Scientist: The target is a T9SS type A sorting domain-containing protein from Bacteroides, possibly just one domain of it.

Its sequence: MYYYHLQSYQTFNPAKGSTAINCYIPLETVNAYIQIYNTMGGMVLKLPIGTKGQNEIYVDTYKLPNGIYIYSLVTDGRLIDTKRMIIAN

The starting antibody Fv, numbered sequentially along each chain: VH: QVQLQQSGAEVKKPGESLKISCEASGYTFTNYWIGWVRQMPGKGLEWMGIIYPGDSDTRYSPPFQGQVTITADRSITTAYLEWSSLKASDTAMYYCARTLLMLDPGFYFPWGQGTLVTVSS VL: DIQMTQSPDSLAVSLGERATINCESSQTLFSSSRDLNYLAWYQQKPGQPPKLLISWGDIRLSGVPDRFSGSGSGTSFTLTISSLQAEDVAVYYCQQAFTDVITFGQGTRLEIK

Backbone model:
Amino acid sequence: MYYYHLQSYQTFNPAKGSTAINCYIPLETVNAYIQIYNTMGGMVLKLPIGTKGQNEIYVDTYKLPNGIYIYSLVTDGRLIDTKRMIIAN
Amino acid sequence: QVQLQQSGAEVKKPGESLKISCEASGYTFTNYWIGWVRQMPGKGLEWMGIIYPGDSDTRYSPPFQGQVTITADRSITTAYLEWSSLKASDTAMYYCARTLLMLDPGFYFPWGQGTLVTVSS
Amino acid sequence: DIQMTQSPDSLAVSLGERATINCESSQTLFSSSRDLNYLAWYQQKPGQPPKLLISWGDIRLSGVPDRFSGSGSGTSFTLTISSLQAEDVAVYYCQQAFTDVITFGQGTRLEIK
């Protein structure tokens, strides 16, 4: 049983961007990504995760319009989890 | 530009075989599911099944299991819907549609223009 | 399989008035772990393929007029057109994606009164 713990939250550190994503990547995982989509289903960012275990990934959202986005955790070619997030720059 | 281009209308007799096509362009074909939806004249939408061209994972709605075959050819970015023996009750419009998100077999955007299949004696 | 029931089967509404279409599922479409409702709304105009309007219960696709909105959660969902336009004459379908077997509602035909 895997516990991936995917979630996002607002940050207020200008050097790190406005949004962070937390996730846990099982130690046996070979490839992991966060994929971020706009409401048209277009992928606007694909963020590789190179570290196993607990991750905090800061998303550079300054170029993205404010609004609702869907993001997914993908490991080893499998869709693990999908959630909504709000980008408010 | 993401597009799904379906093959042209078909007029067939009961008992004949048929394979209709859905050619995808404008995106990475192997990363999204493609589903097939039937609409009988004057009726609603019926989900028939779906394929993930990346590994050919194929799932069918129970009424269509064993009634049709869904396939994909990655070399020409095309999905297919096939009957080995058509019935008059197969007369319908058939749509292919791509899933909204990669890997997620959920919602559909965009849709093909439809292929009208008419089966009559 | 999840049964999707729309109401009403048909509806006539005057131009500029509010139209409301309901969709009920036989089991929940809400994932508490993902905080998402696995429901979409489609519009199908005569002679055209369906067009996705609303995903995830309440997310309007870019390019869909803001008079369209989705609401509800769990087993009960609503599509609202706040000010009906002539071009909105269509059949509207809800669709669940909670299970591996996708199902649509039977459709609601919307006309100008």

Colleague: All structures and binding changes here are computed predictions, not measurements.

Scientist: Would heavy methionine 102 to tryptophan, with light tryptophan 56 to serine, mature affinity?

Colleague: No, predicted affinity erodes. Met102, in CDR-H3, packs against target Tyr37 and Met43, and its backbone hydrogen-bonds to Tyr37. Trp56, in CDR-L2, covers target Ile70. The mutant has no reliable pose, and either replacement could be responsible.

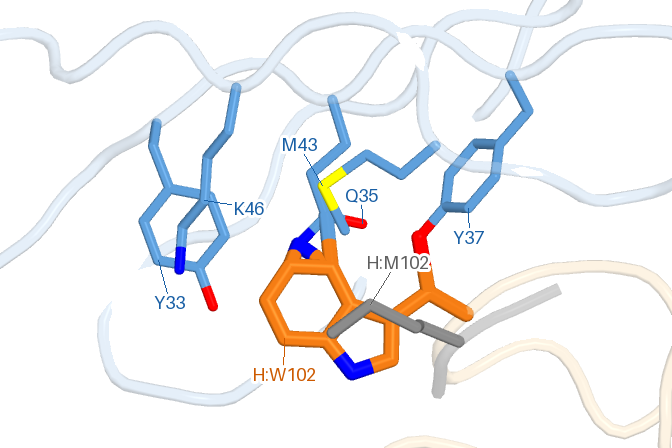
Heavy methionine 102 to tryptophan near target Tyr37 and Met43, with the old side chain gray, the new one orange and target residues blue. Dashes in these pictures mark polar contacts in a single prediction; the text counts only contacts that most of the models share.

Scientist: Does heavy leucine 103 to serine enhance binding?

Colleague: No, it reduces predicted binding. This CDR-H3 leucine rests on target Val74. A small, polar serine probably cannot supply that hydrophobic contact, though the mutant's placement is uncertain.

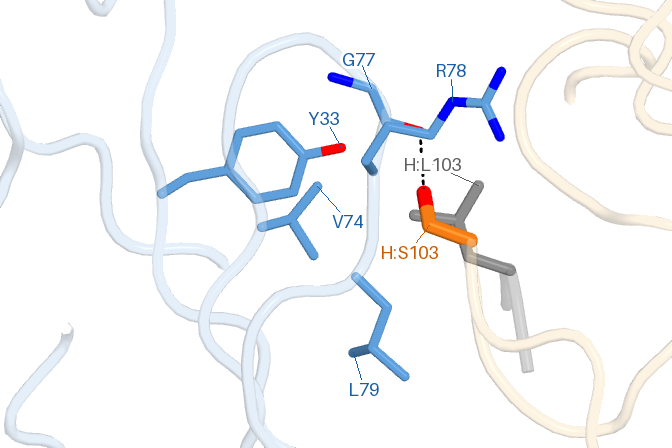
Heavy leucine 103 to serine near target Val74 and Leu79.

Scientist: Would light arginine 34 to serine be a step backward?

Colleague: No, a predicted step forward, and it becomes the incumbent. In CDR-L1, Arg34 forms a salt bridge with target Asp81 and hydrogen-bonds to the Ile80 backbone. Serine only grazes target Asp81, Thr82 and Lys83. Losing those bonds doesn't explain a gain; perhaps the smaller residue lets the loop settle better.

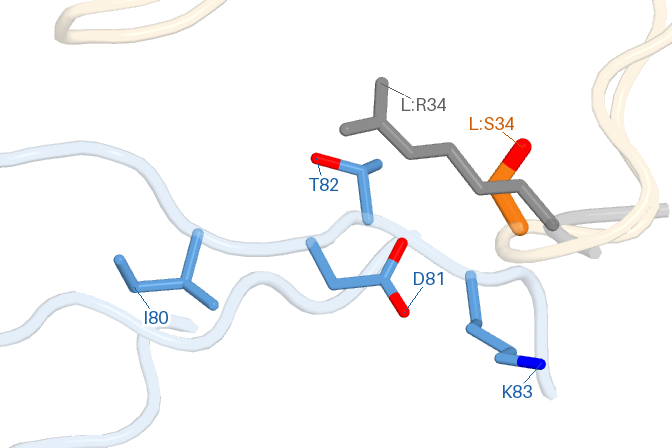
Light arginine 34 to serine beside target Ile80 through Lys83.

Scientist: Does light leucine 36 to tyrosine compromise recognition?

Colleague: Yes, severely, in the prediction. In the incumbent, this CDR-L1 leucine lies along target Thr82, Lys83 and Arg84. Tyrosine yields no trustworthy pose; its rigid ring may fit that strand poorly.

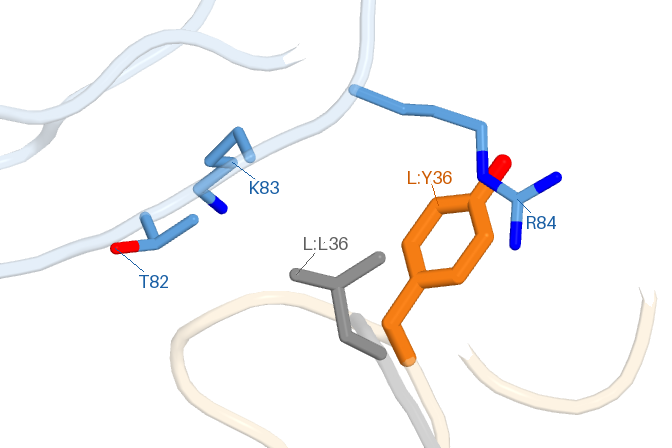
Light leucine 36 to tyrosine, overlaid on the earlier pose, beside target Thr82, Lys83 and Arg84.

Scientist: Would heavy aspartate 104 to asparagine, plus light serine 34 to valine, mature affinity?

Colleague: No, computed affinity erodes sharply. Asp104, in CDR-H3, leans on target Leu79, while Ser34 makes only glancing contact. One replacement removes a charge and the other a hydroxyl, but the unresolved complex doesn't reveal which matters.

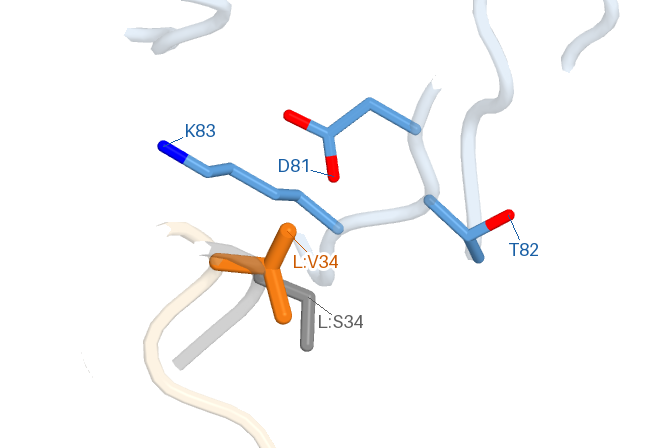
Light serine 34 to valine beside target Asp81, Thr82 and Lys83.

Scientist: Does heavy leucine 100 to proline, with light isoleucine 59 to methionine, enhance binding?

Colleague: No, modelled binding falls steeply, leaving no dependable pose. Leu100 sits against target Gly41, and Ile59, in CDR-L2, against target Thr39, Ile68 and Arg84. Proline could distort CDR-H3, or flexible methionine could pack less snugly.

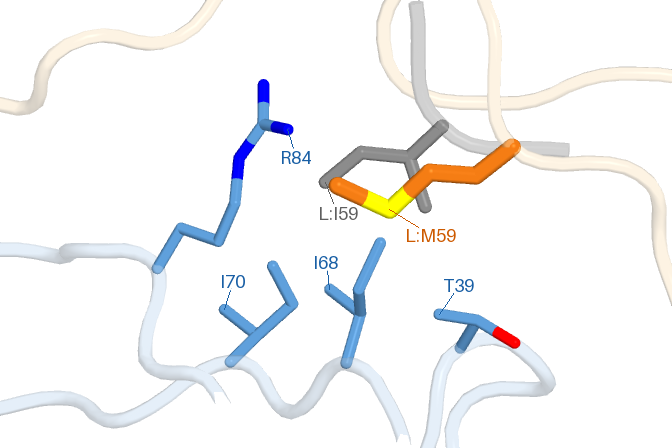
Light isoleucine 59 to methionine near target Thr39, Ile68 and Arg84.

Scientist: Would heavy leucine 103 to threonine, with heavy phenylalanine 109 to tryptophan, be a step backward?

Colleague: Yes, predicted binding worsens greatly. These CDR-H3 residues cover target Val74 and Met40, respectively. Threonine offers less nonpolar surface and tryptophan needs more room. Either might explain why the mutant cannot be placed reliably.

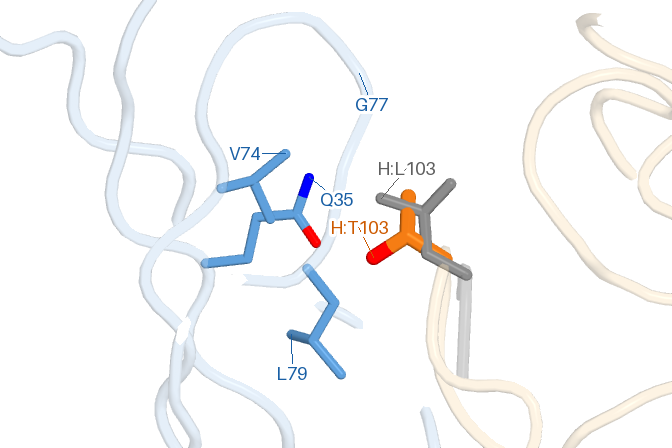
Heavy leucine 103 to threonine near target Val74 and Leu79.

Scientist: Does heavy leucine 103 to methionine, with light leucine 36 to alanine, compromise recognition?

Colleague: Yes, predicted recognition suffers badly, and the binding arrangement becomes unclear. Methionine keeps hydrophobic character for target Val74 but changes shape, while alanine probably falls short of target Thr82 through Arg84. Their effects can't be separated.

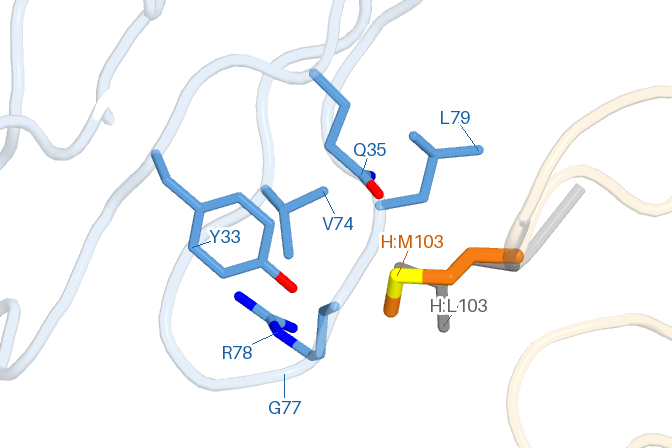
Heavy leucine 103 to methionine near target Val74 and Leu79.

Scientist: Would light isoleucine 59 to glycine alone mature affinity?

Colleague: No, predicted affinity drops heavily, with no convincing pose. Glycine has no side chain to fill the space among target Thr39, Ile68 and Arg84, and may also loosen CDR-L2.

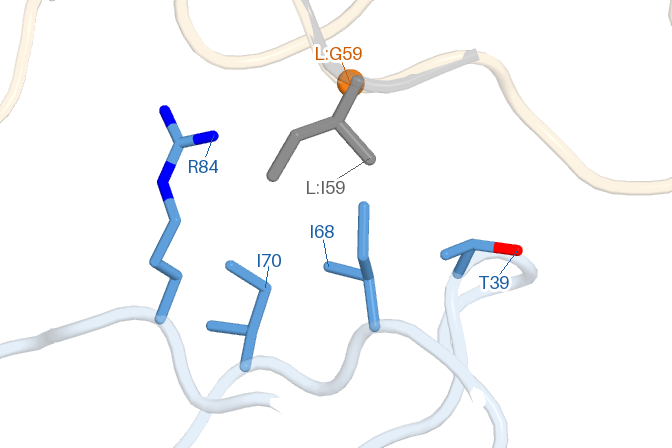
Light isoleucine 59 to glycine, overlaid on the earlier pose, near target Thr39, Ile68 and Arg84.

Scientist: Does light tryptophan 56 to methionine enhance binding?

Colleague: No, it greatly reduces computed binding. The new contacts are uncertain, but methionine is also hydrophobic, so target Ile70 seems to favor the broad, flat ring itself.

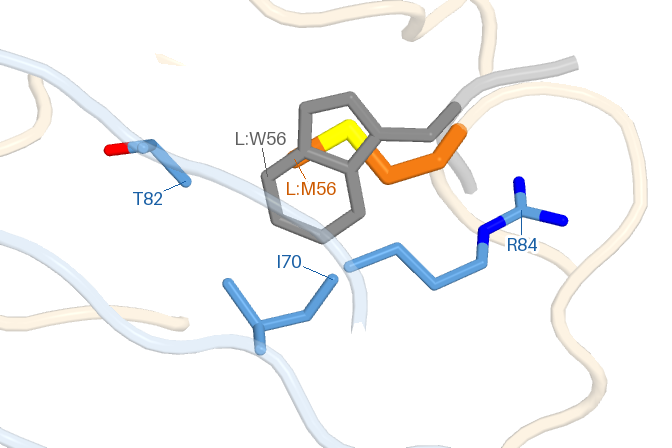
Light tryptophan 56 to methionine near target Ile70 and Thr82.

Scientist: Would light aspartate 58 to phenylalanine be a step backward?

Colleague: Yes, a large predicted one. Asp58, in CDR-L2, forms a salt bridge with target Arg84. Phenylalanine cannot pair with that charge, which plausibly explains why no reliable complex emerges.

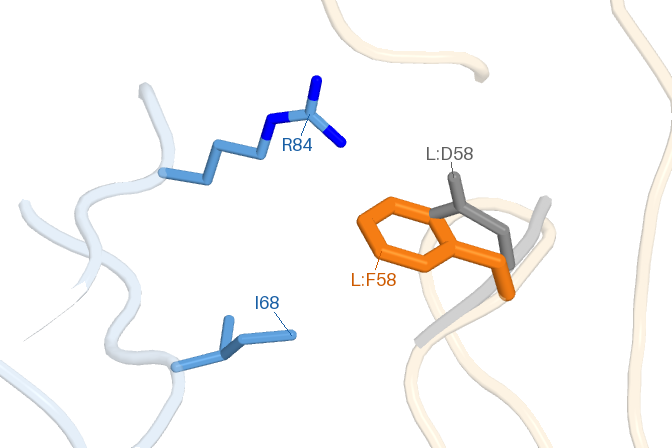
Light aspartate 58 to phenylalanine near target Ile68 and Arg84.

Scientist: Does light serine 34 to threonine, with light isoleucine 59 to valine, compromise recognition?

Colleague: Yes, modelled recognition deteriorates sharply and the pose is in doubt. Threonine adds a methyl group near target Asp81, and valine removes one from the packing against target Thr39, Ile68 and Arg84. At least one site seems sensitive to small differences in shape.

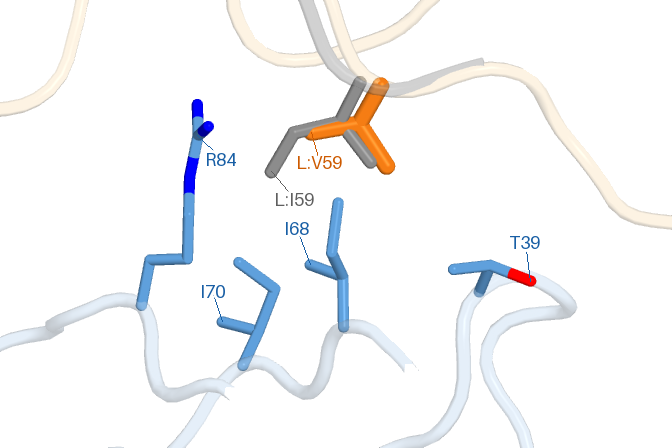
Light isoleucine 59 to valine near target Thr39, Ile68 and Arg84.

Scientist: Would heavy phenylalanine 109 to leucine, with light phenylalanine 98 to valine, mature affinity?

Colleague: Yes, predicted affinity matures substantially, making this the incumbent. Leu109 only brushes target Met40, where phenylalanine packed. Position 98, in CDR-L3, has no consistent target contact before or after. Light Ser33 gains a hydrogen bond to target Asp81, while heavy Met102 loses its packing on target Tyr37. Smaller side chains may let the loops shift, but the contacts hardly explain so large a gain, and neither replacement earns the credit alone.

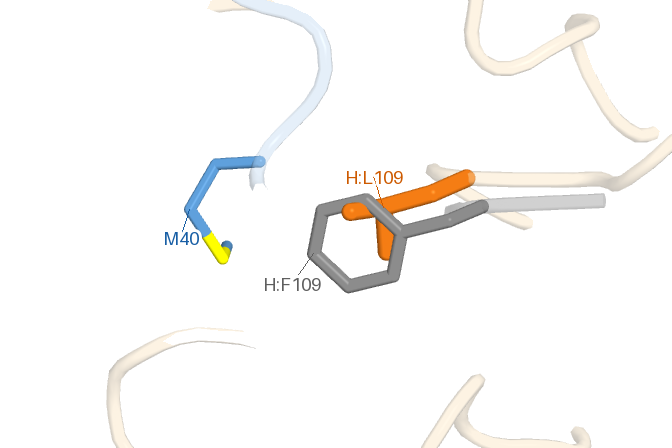
Heavy phenylalanine 109 to leucine beside target Met40.

Scientist: Does light aspartate 58 to leucine enhance binding?

Colleague: No, predicted binding collapses, without a credible pose. Leucine is closer to aspartate in shape than phenylalanine is, so the missing charge opposite target Arg84 is the likely common cause.

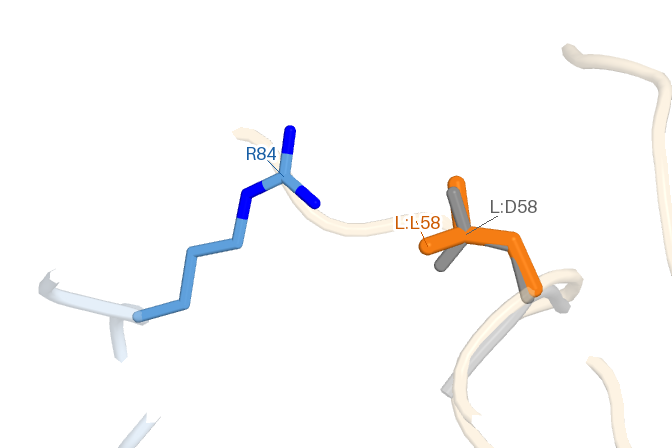
Light aspartate 58 to leucine beside target Arg84.

Scientist: Would heavy tyrosine 32 to glycine be a step backward?

Colleague: Yes, computed binding worsens considerably. Tyr32, in CDR-H1, just skims target Gly41. Glycine makes no lasting contact, and light Ser33 loses its hydrogen bond to target Asp81. A side chain here may help hold the antibody in position.

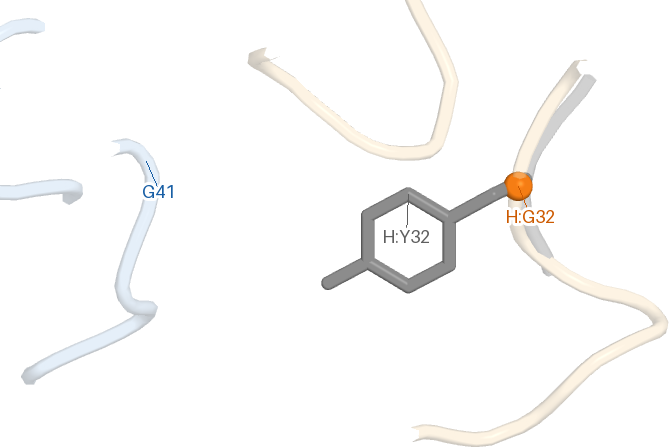
Heavy tyrosine 32 to glycine near target Gly41.

Scientist: Does heavy leucine 103 to tyrosine compromise recognition?

Colleague: Yes, predicted recognition declines. Tyrosine keeps the contact with target Val74 and extends to Gly77 and Leu79, while heavy Leu101 picks up target Gly41. The added contacts don't explain the decline; leucine's shape may simply fit better.

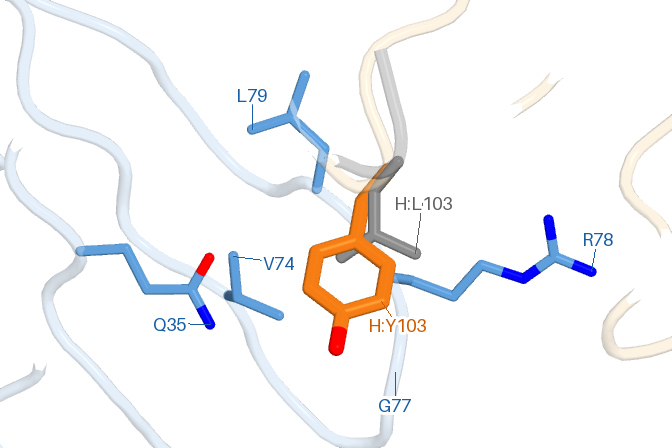
Heavy leucine 103 to tyrosine near target Val74, Gly77 and Leu79.

Scientist: Would heavy tyrosine 32 to arginine mature affinity?

Colleague: Yes, predicted affinity matures, and this becomes the incumbent. Arginine hydrogen-bonds to the backbone of target Gly41, which tyrosine merely skimmed. Heavy Met102 regains its packing on target Tyr37, and heavy Leu109 settles against target Met40. The long hydrogen-bond donor probably anchors this edge of the interface.

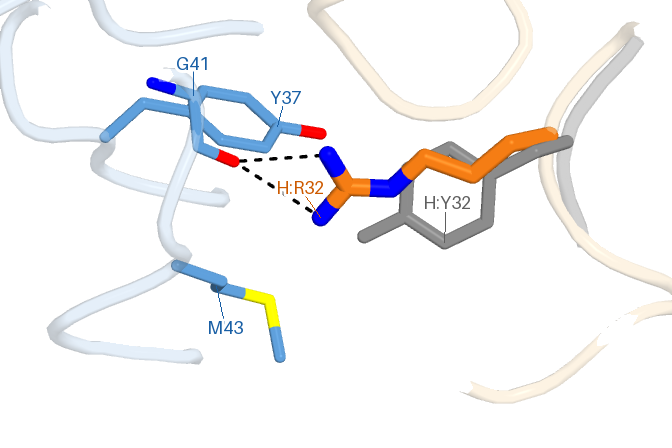
Heavy tyrosine 32 to arginine near target Tyr37, Gly41 and Met43.

Scientist: Does light serine 34 to tryptophan enhance binding?

Colleague: No, it sharply reduces predicted binding, and the mutant's position is unresolved. A large ring may crowd the spot beside target Asp81 through Lys83, consistent with serine outperforming arginine there.

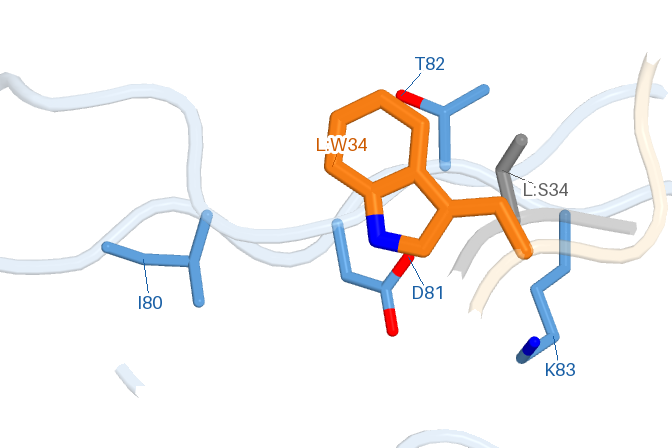
Light serine 34 to tryptophan beside target Ile80 through Lys83.

Scientist: Which design comes out best overall?

Colleague: The one carrying heavy Arg32 and Leu109 with light Ser34 and Val98. It is predicted to bind far better than the start, with moderate confidence in its interface.

Its sequence: VH: QVQLQQSGAEVKKPGESLKISCEASGYTFTNRWIGWVRQMPGKGLEWMGIIYPGDSDTRYSPPFQGQVTITADRSITTAYLEWSSLKASDTAMYYCARTLLMLDPGFYLPWGQGTLVTVSS VL: DIQMTQSPDSLAVSLGERATINCESSQTLFSSSSDLNYLAWYQQKPGQPPKLLISWGDIRLSGVPDRFSGSGSGTSFTLTISSLQAEDVAVYYCQQAVTDVITFGQGTRLEIK

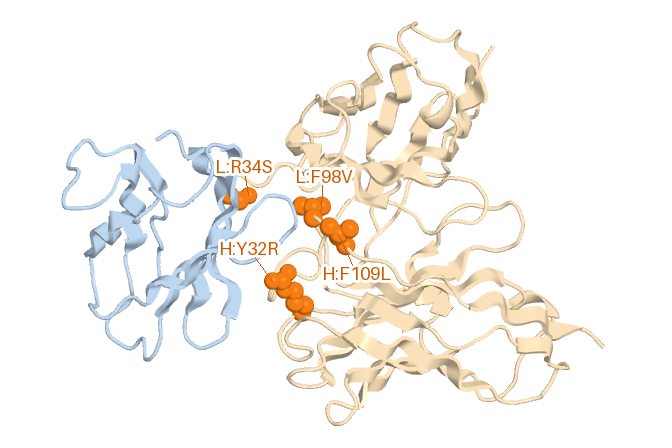
The final complex, with the target pale blue, the antibody pale orange and side chains that differ from the start as orange spheres.

Scientist: What does this target want from a binder?

Colleague: The predictions favor closely fitted hydrophobic side chains across its strands. On the heavy chain, that means Leu101 and Met102 on target Tyr37, Leu103 on Val74 and Leu79, and Leu100 and Leu109 on the loop around Met40. On the light chain, it means Leu36 along target Thr82 through Arg84, Trp56's ring on Ile70, and Ile59 among Thr39, Ile68 and Arg84.

They also favor polar anchors: light Asp58 and Asp35 paired with target Arg84 and Lys83, heavy Arg32 bonding to the target's Gly41 backbone, and backbone hydrogen bonds from heavy Met102, light Ser33 and light Ser62 to target Tyr37, Lys83 and Thr39, respectively. Small serine suits light 34, while support for heavy Leu109 and light Val98 comes only as a pair.

They argue against removing the charge at light 58, bulk at light 34, glycine at heavy 32 or light 59, and reshaping heavy Leu103, light Leu36 or light Trp56, even when the replacement touches more of the target.